Side-chain swaps in a nanobody designed against a Minwuia acylphosphatase

The target is the acylphosphatase of an unclassified Minwuia, or possibly one domain of it: MTSEPSDLSALHVVFHGRVQGVWFRGFTCRNAAELGVTGWVRNRLDGTVEAQMVGEGRQINELLRRCRKGPPAAKVEQAIGQPGPLPDPLPTGFRQRDTI

The starting nanobody, numbered sequentially like the target: QVQLVESGGGLVQPGGSLRLSCVASGFTSDNYWLNWFRQAPGKEREFVAGVGSVINLTYYADSVKGRFTVSRDDAKNTVYLQMNSLKPEDTGVYYCKRFDFDISESLWGQGTQVTVSS

Folding the sequences together gives this model.
């Protein structure tokens, strides 16, 4: 069961708003490292920020709450997520990926 | 007493719309995720859509993206599932499930029947 918040082990999420050019990806990476969430974050050409988050549901939920606030210059207006599937191979850290 | 009650189900023709409600009572926290699940006869309960603890965080199964919209109204302690362009494969009992991160507990509602049939 990978579709519930308490059972989450992976979440793919897209953040909308003023989320590029405001240090949002760096903020996400630092907070993911503090919380023990692995995965990645990247800018999208459509102006959004995309992330894959892997960890326990509580840790993923807290990372999302921090990202919603974001760094001072960011303004997150919406986040659209999809639970699972677990990435293969499993990530070992949380890093920025190239813009696509 | 904590309680979740679904309502809004019914019989509708293909292409029609329904709006489901999940009304919560006895809860005091806004730090929750609420998911909608559905179960067709003879099948396992499957995830449909959900809303998280972060304002405007929503998520959808691929089979309902673009047709269903989930939202929450914390003033009314209610989460809605707007279902448009309904198909026969959307038929089933729809359940809401709430997970409260402050107390690390979850609760299921009783379910509401949705039937899409010509």
């Amino acid at each position: 069961m990978t579709s519930e918040p308490s059972d989450l082990s992976a979440l793919h999420v897209v953040f909308h708003g003023r989320v590029q050019g405001v240090w949002f990806r760096g903020f996400t990476c630092r907070n993911a490292a503090e919380l023990g969430v692995t995965g990645w974050v990247r800018n999208r050409l459509d102006g959004t920020v995309e992330a894959q988050m892997v960890g326990e549901g509580r840790q993923i939920n807290e990372l999302l709450r921090r990202c919603r606030k974001g760094p001072p210059a960011a303004k997150v207006e919406q986040a659209i997520g999809q639970p699972g599937p677990l990435p293969d191979p499993l990530p070992t850290g949380f890093r920025q990926r190239d813009t696509i | 007493q904590v309680q979740l009650v679904e309502s809004g189900g019914g019989l509708v023709q293909p292409g029609g719309s329904l709006r489901l409600s999940c009304v919560a009572s006895g809860f005091t926290s806004d730090n929750y995720w609420l998911n909608w699940f559905r179960q067709a006869p003879g099948k396992e309960r499957e995830f449909v859509a959900g809303v998280g603890s972060v304002i405007n965080l929503t998520y959808y199964a691929d089979s309902v993206k673009g047709r269903f919209t989930v939202s929450r109204d914390d003033a009314k302690n209610t989460v809605y599932l707007q279902m448009n362009s309904l198909k026969p494969e959307d038929t089933g009992v729809y359940y809401c499930k709430r997970f409260d991160f402050d107390i690390s507990e979850s609760l299921w509602g009783q379910g509401t029947q949705v039937t899409v049939s010509s």

All structures and effects described here are computed, by comparing predicted interfaces, and none is measured.

Trial 1. Our model suggests that combining Ile55→Val and Asn56→Ser in CDR2 with Lys97→Thr in CDR3 hinders recognition of the target. The variant cannot be placed reliably. In the starting design, which remains the incumbent, Ile55 rests on target Arg68, Asn56 hydrogen-bonds to target Ala79 through the backbone, and Lys97 forms a salt bridge with target Glu4. Shorter side chains and a lost charge could all contribute.

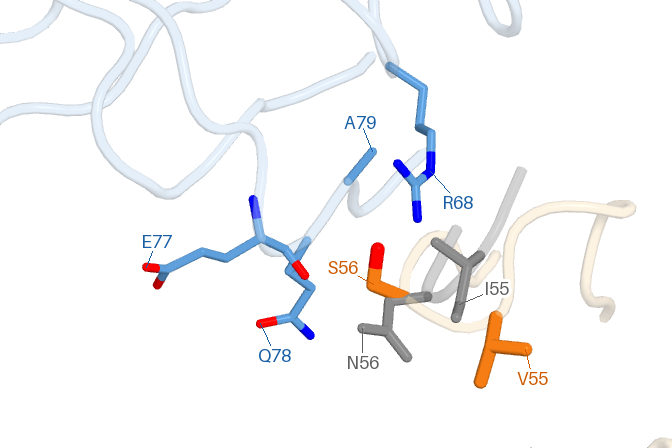
Ile55→Val and Asn56→Ser, overlaid on the earlier pose near target Arg68, Gln78 and Ala79, with old side chains gray, new ones orange and target residues blue. These views use one predicted model apiece and draw its polar contacts as dashes; some don't hold up in repeat predictions, and the text doesn't count them.

Trial 2. Relative to the incumbent, Val54→Asp with Thr58→Trp makes the predicted interaction weaker. No dependable pose emerges. The binder's Val54 lies against target Arg68, yet the pair fails despite offering that arginine an opposite charge. Thr58 makes backbone hydrogen bonds with target Ala79 and Gly81, a close pairing that a bulky indole may disturb.

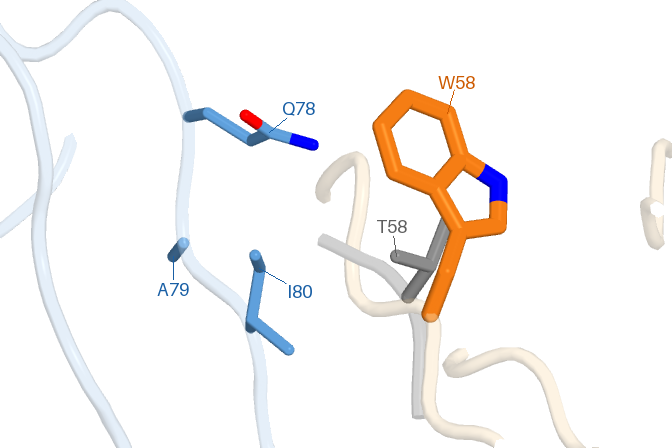
Thr58→Trp beside target Gln78, Ala79 and Ile80.

Trial 3. With Trp33→Asn, Asn56→Leu and Leu57→Phe installed, the nanobody is expected to prove an inferior binder. Its position becomes uncertain. Trp33, in CDR1, covers Asn61 and Leu64 of the target helix and hydrogen-bonds to the former, while Asn56 and Leu57 meet the target strand at Ala79. Asparagine offers far less surface than tryptophan, though the CDR2 swaps may also matter.

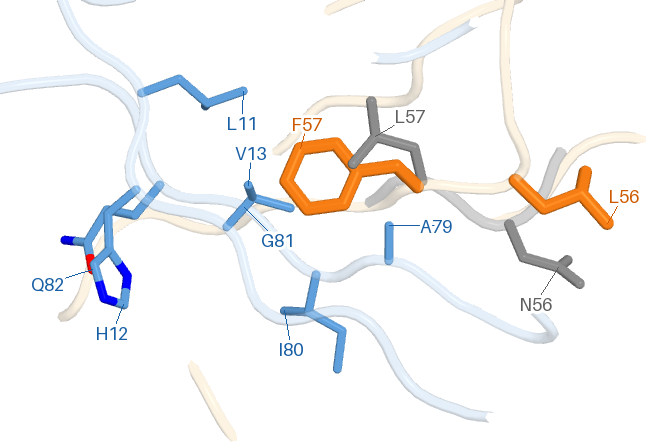
Leu57→Phe and Asn56→Leu, overlaid on the earlier pose near target Leu11, Val13 and Ala79 to Gln82.

Trial 4. Our model suggests that Thr58→Ser probably hinders recognition. The docking is no longer well defined. Serine could make the same backbone bonds to target Ala79 and Gly81, so the contacts offer no direct explanation. Threonine's branched side chain may better support the extended backbone those bonds need.

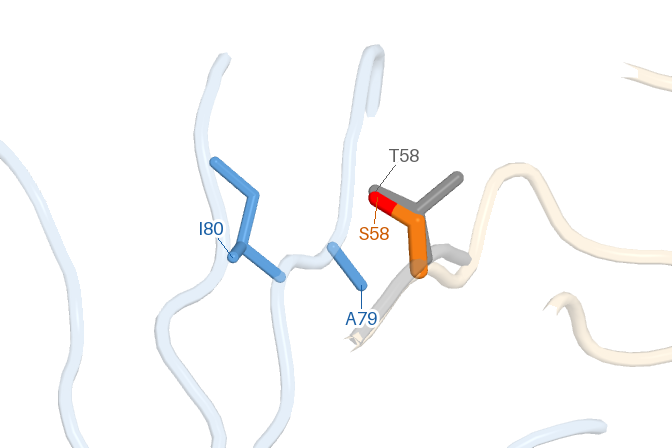
Thr58→Ser, overlaid on the earlier pose beside target Ala79 and Ile80.

Trial 5. Compared with the incumbent, Asn31→Glu with Phe101→Tyr weakens the modelled interaction. The binder has no settled placement. Its Asn31 hydrogen-bonds to target Arg65, and its Phe101, in CDR3, nestles among target Pro5, Gly57, Arg58 and Asn61. An added hydroxyl may fit that niche poorly, but its effect cannot be separated from the glutamate's.

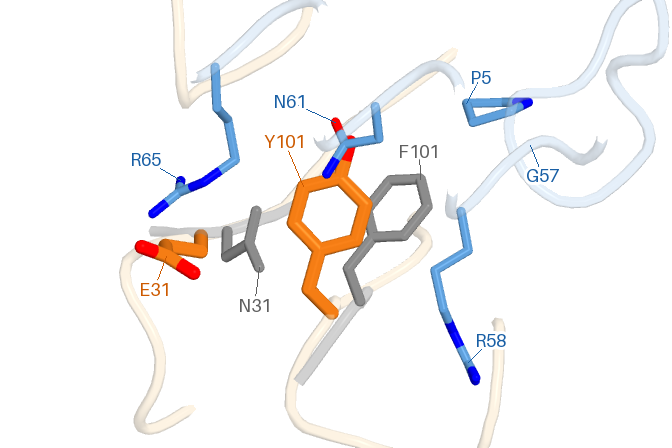
Phe101→Tyr and Asn31→Glu, overlaid on the earlier pose near target Pro5, Arg58, Asn61 and Arg65.

Trial 6. Carrying Trp33→Tyr, Leu57→Ile and Phe99→Trp, the nanobody is predicted to be a poorer binder. The model cannot position it with confidence. The binder's Phe99 has no persistent contact to lose, so suspicion falls more on the smaller ring facing target Asn61 and Leu64, or the altered branching beside target Ala79.

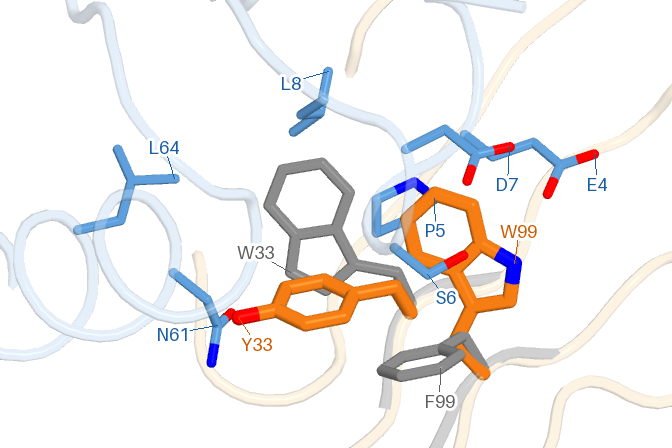
Trp33→Tyr and Phe99→Trp, overlaid on the earlier pose near target Glu4, Pro5, Asn61 and Leu64.

Trial 7. The model indicates that Trp33→Phe alone impairs recognition. No reliable pose remains. Phenylalanine is aromatic but lacks both the indole's breadth and its hydrogen-bond donor. Since asparagine and tyrosine here also belong to losing variants, the site by target Asn61 and Leu64 appears to need tryptophan's size and shape.

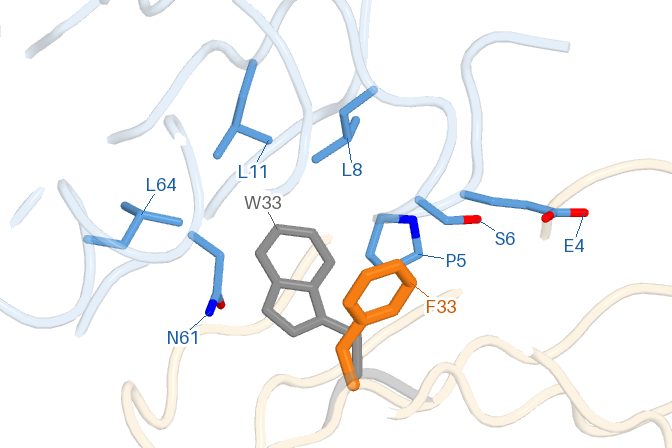
Trp33→Phe, overlaid on the earlier pose near target Pro5, Asn61 and Leu64.

Trial 8. Relative to the incumbent, Asn56→Asp makes the predicted interaction stronger. The pose shifts: Asp56 keeps the backbone bond to target Ala79, adds one to Gly81, and leans on Ile80 instead of Gln78. The binder's Ile55 now meets target Leu64 and Ala79, and Trp33 reaches target Glu4, although Ser53 loses its bond to target Asn61. The carboxylate has no evident charged partner, so the benefit may come from a better alignment of CDR2 along the strand. This variant becomes the incumbent.

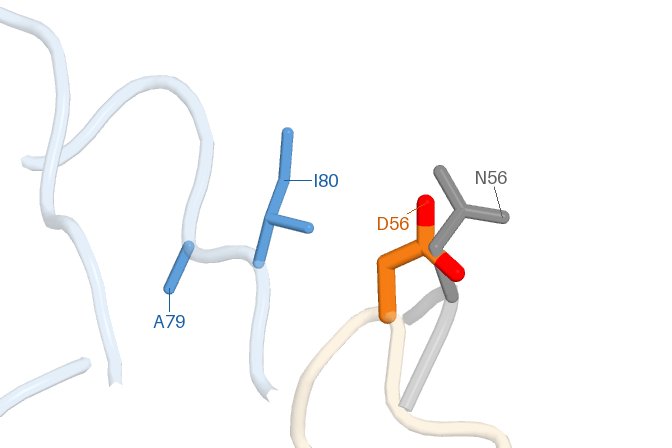
Asn56→Asp beside target Ala79 and Ile80, with the old binder overlaid on the new pose.

Trial 9. With Asn35→Tyr, Tyr59→Trp and Ser104→Asp installed, the nanobody is expected to prove a superior binder. Tyr35 rests on target Pro5, whereas asparagine only grazed Ser3 and Glu4. The larger ring of Trp59 keeps target Pro83 and also reaches Thr2. Asp104 turns a faint contact with target Arg58 into a salt bridge. Nearby, the binder's Phe101 gains contact with target Gly57 and a backbone hydrogen bond to Arg58, while Trp33 leaves Glu4. Each swap plausibly helps, and all are carried forward.

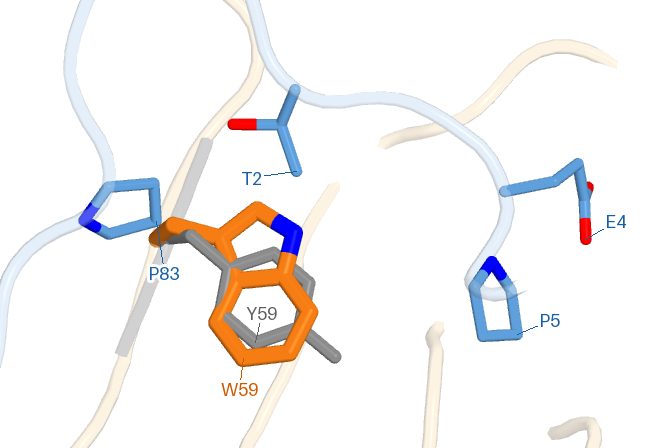
Tyr59→Trp near target Thr2, Glu4, Pro5 and Pro83.

Trial 10. Our model suggests that Asp30→Tyr has essentially no effect on recognition. The CDR1 aspartate's salt bridge with target Arg65 disappears, and tyrosine finds no lasting partner. The binder's Tyr35 and Phe47 pick up target Ser3, while Phe101 loses Gly57. The bridge is apparently dispensable or compensated, and the incumbent keeps Asp30.

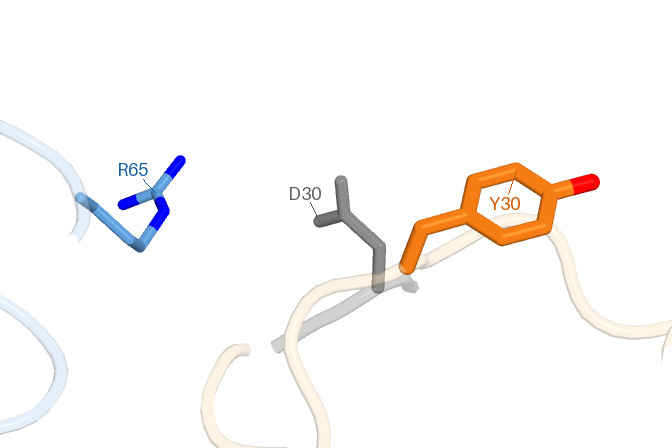
Asp30→Tyr beside target Arg65.

Trial 11. Set against the incumbent, Trp59→Val, Asp102→Ala and Ile103→Asp together make the computed interaction far weaker. The complex loses its defined arrangement. The two CDR3 residues have little or no contact with the target, whereas Trp59 spans target Thr2 and Pro83. Valine's short reach is a likely cause, though moving a charge could also reshape CDR3.

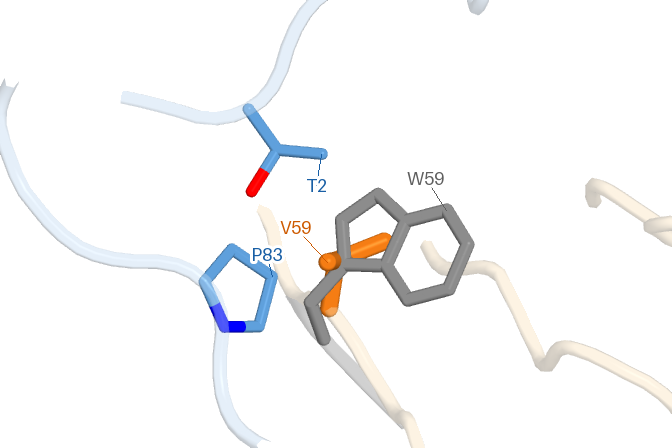
Trp59→Val, overlaid on the earlier pose near target Thr2 and Pro83.

Trial 12. Bearing Tyr35→Thr and Phe99→Trp, the nanobody is predicted to be a better binder. Thr35 gives up target Pro5, while Trp99 covers both Glu4 and Pro5, where phenylalanine met only the proline. The binder's Trp33 gains target Met1, and framework residues Phe37 and Phe47 gain Ser3. These outweigh, it seems, the loss of Leu57's contact with target Gln82, and of Phe101's Gly57 contact and backbone bond to Arg58. Shrinking residue 35 may make room for the indole and the target's N-terminal loop. Trp99 also featured in the losing trial 6, so its value may depend on its neighbours. Both swaps enter the incumbent.

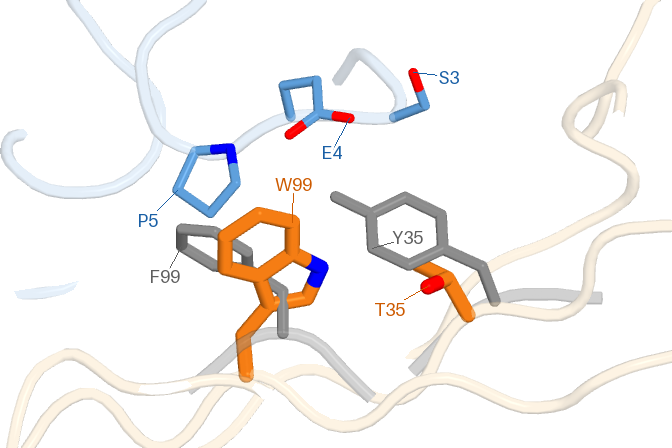
Phe99→Trp and Tyr35→Thr near target Ser3, Glu4 and Pro5.

Trial 13. The model suggests that Trp33→Phe with Leu57→Gln severely hinders recognition. No trustworthy pose is found. In the incumbent, Trp33 contacts target Met1, Pro5 and Gly57, and Leu57 contacts target Met1, Leu11 and Gly81. A smaller ring and a polar amide presumably serve these largely nonpolar surfaces poorly.

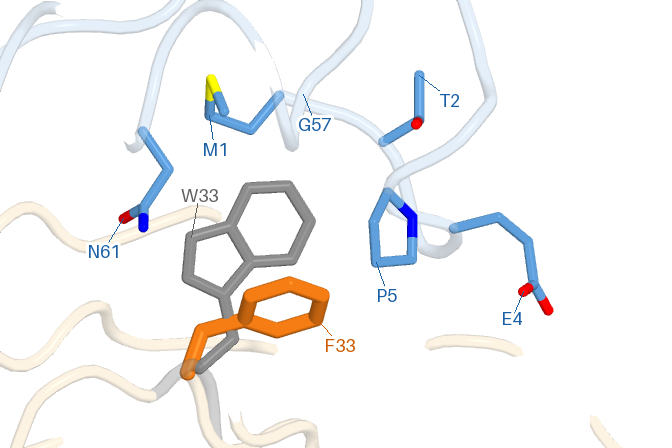
Trp33→Phe, overlaid on the earlier pose near target Met1, Pro5, Gly57 and Asn61.

Trial 14. Relative to the incumbent, Thr58→Ser, Trp99→Ile and Phe101→Tyr make the predicted interaction much weaker. Residue 58 is marginal before and after. Ile99 only brushes target Pro5 and Ser6, and Tyr101 retains target Arg58 and Asn61 but loses Pro5. The binder's Trp33 and Leu57 both release target Met1. New contacts, including Ile55 with target Val13, evidently do not offset the looser hold on the N-terminal loop.

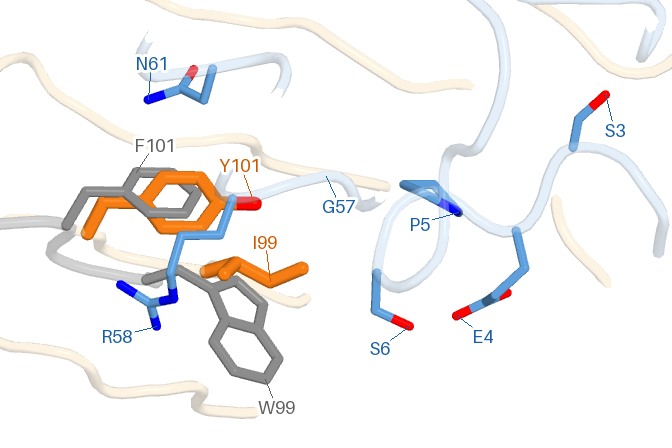
Phe101→Tyr and Trp99→Ile near target Glu4, Pro5, Arg58 and Asn61.

Trial 15. With Ser53→Tyr, Ile55→Asn and Asp56→Gly installed, the nanobody is expected to prove a markedly inferior binder. Its placement is unresolved. Ser53 has no regular partner, but Ile55 supplies hydrophobic contact with target Leu64 and Ala79, which asparagine would match poorly. Glycine's flexibility may also loosen the backbone pairing of residue 56 with target Ala79 and Gly81.

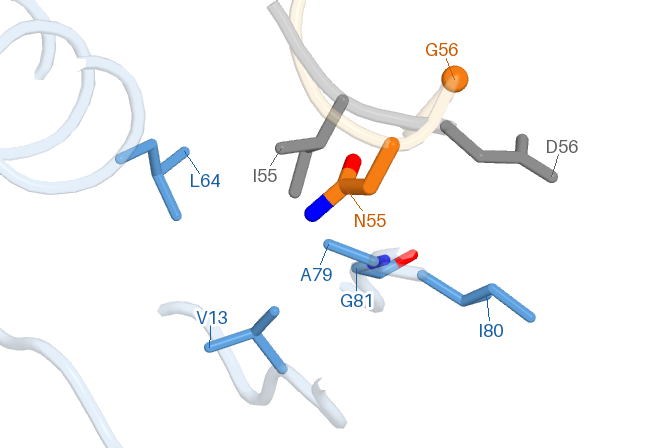
Ile55→Asn and Asp56→Gly, overlaid on the earlier pose near target Leu64, Ala79 and Gly81.

Trial 16. Our model suggests that Asp56→Asn, Trp59→Tyr and Trp99→Phe together greatly hinder recognition. Each restores a starting residue. Asn56 loses the backbone bonds and merely skims target Ala79. Tyr59 keeps target Pro83 but lacks tryptophan's contact with Met1 and its hydrogen bond to the Thr2 backbone. Phe99 slips from target Glu4 and Pro5 to Ser6. Strand pairing and loop contacts erode together, so no single reversal can be blamed.

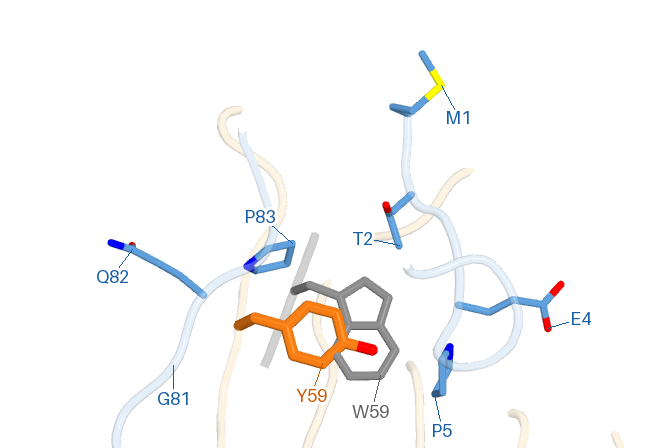
Trp59→Tyr near target Met1, Thr2 and Pro83.

The best design overall is that of trial 12, carrying Asn35→Thr, Asn56→Asp, Tyr59→Trp, Phe99→Trp and Ser104→Asp. Its interface is confidently modelled, and it is predicted to bind far better than the start.

Its sequence is: QVQLVESGGGLVQPGGSLRLSCVASGFTSDNYWLTWFRQAPGKEREFVAGVGSVIDLTWYADSVKGRFTVSRDDAKNTVYLQMNSLKPEDTGVYYCKRWDFDIDESLWGQGTQVTVSS

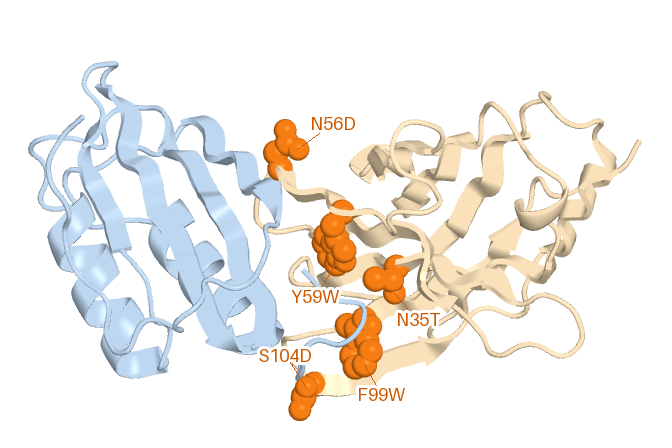
The final complex, with the target pale blue, the binder pale orange and side chains that differ from the start as orange spheres.

The predictions favor a binder that engages three parts of this target. Along the strand, they favor Asp56, whose backbone pairs with target Ala79 and Gly81, flanked by hydrophobic Ile55 and Leu57. Around the target's N-terminal loop, from Met1 to Pro5, they favor tryptophans at binder positions 33, 59 and 99, the last accompanied by a small residue at 35. On the helix, they favor nonpolar Val54 and Phe101, with Asp104 facing target Arg58, whereas the salt bridge to target Arg65 appears optional. They argue against shrinking the tryptophans, putting polar residues at 55 or 57, and adding a hydroxyl at 101, although most of these swaps were tested only in combination.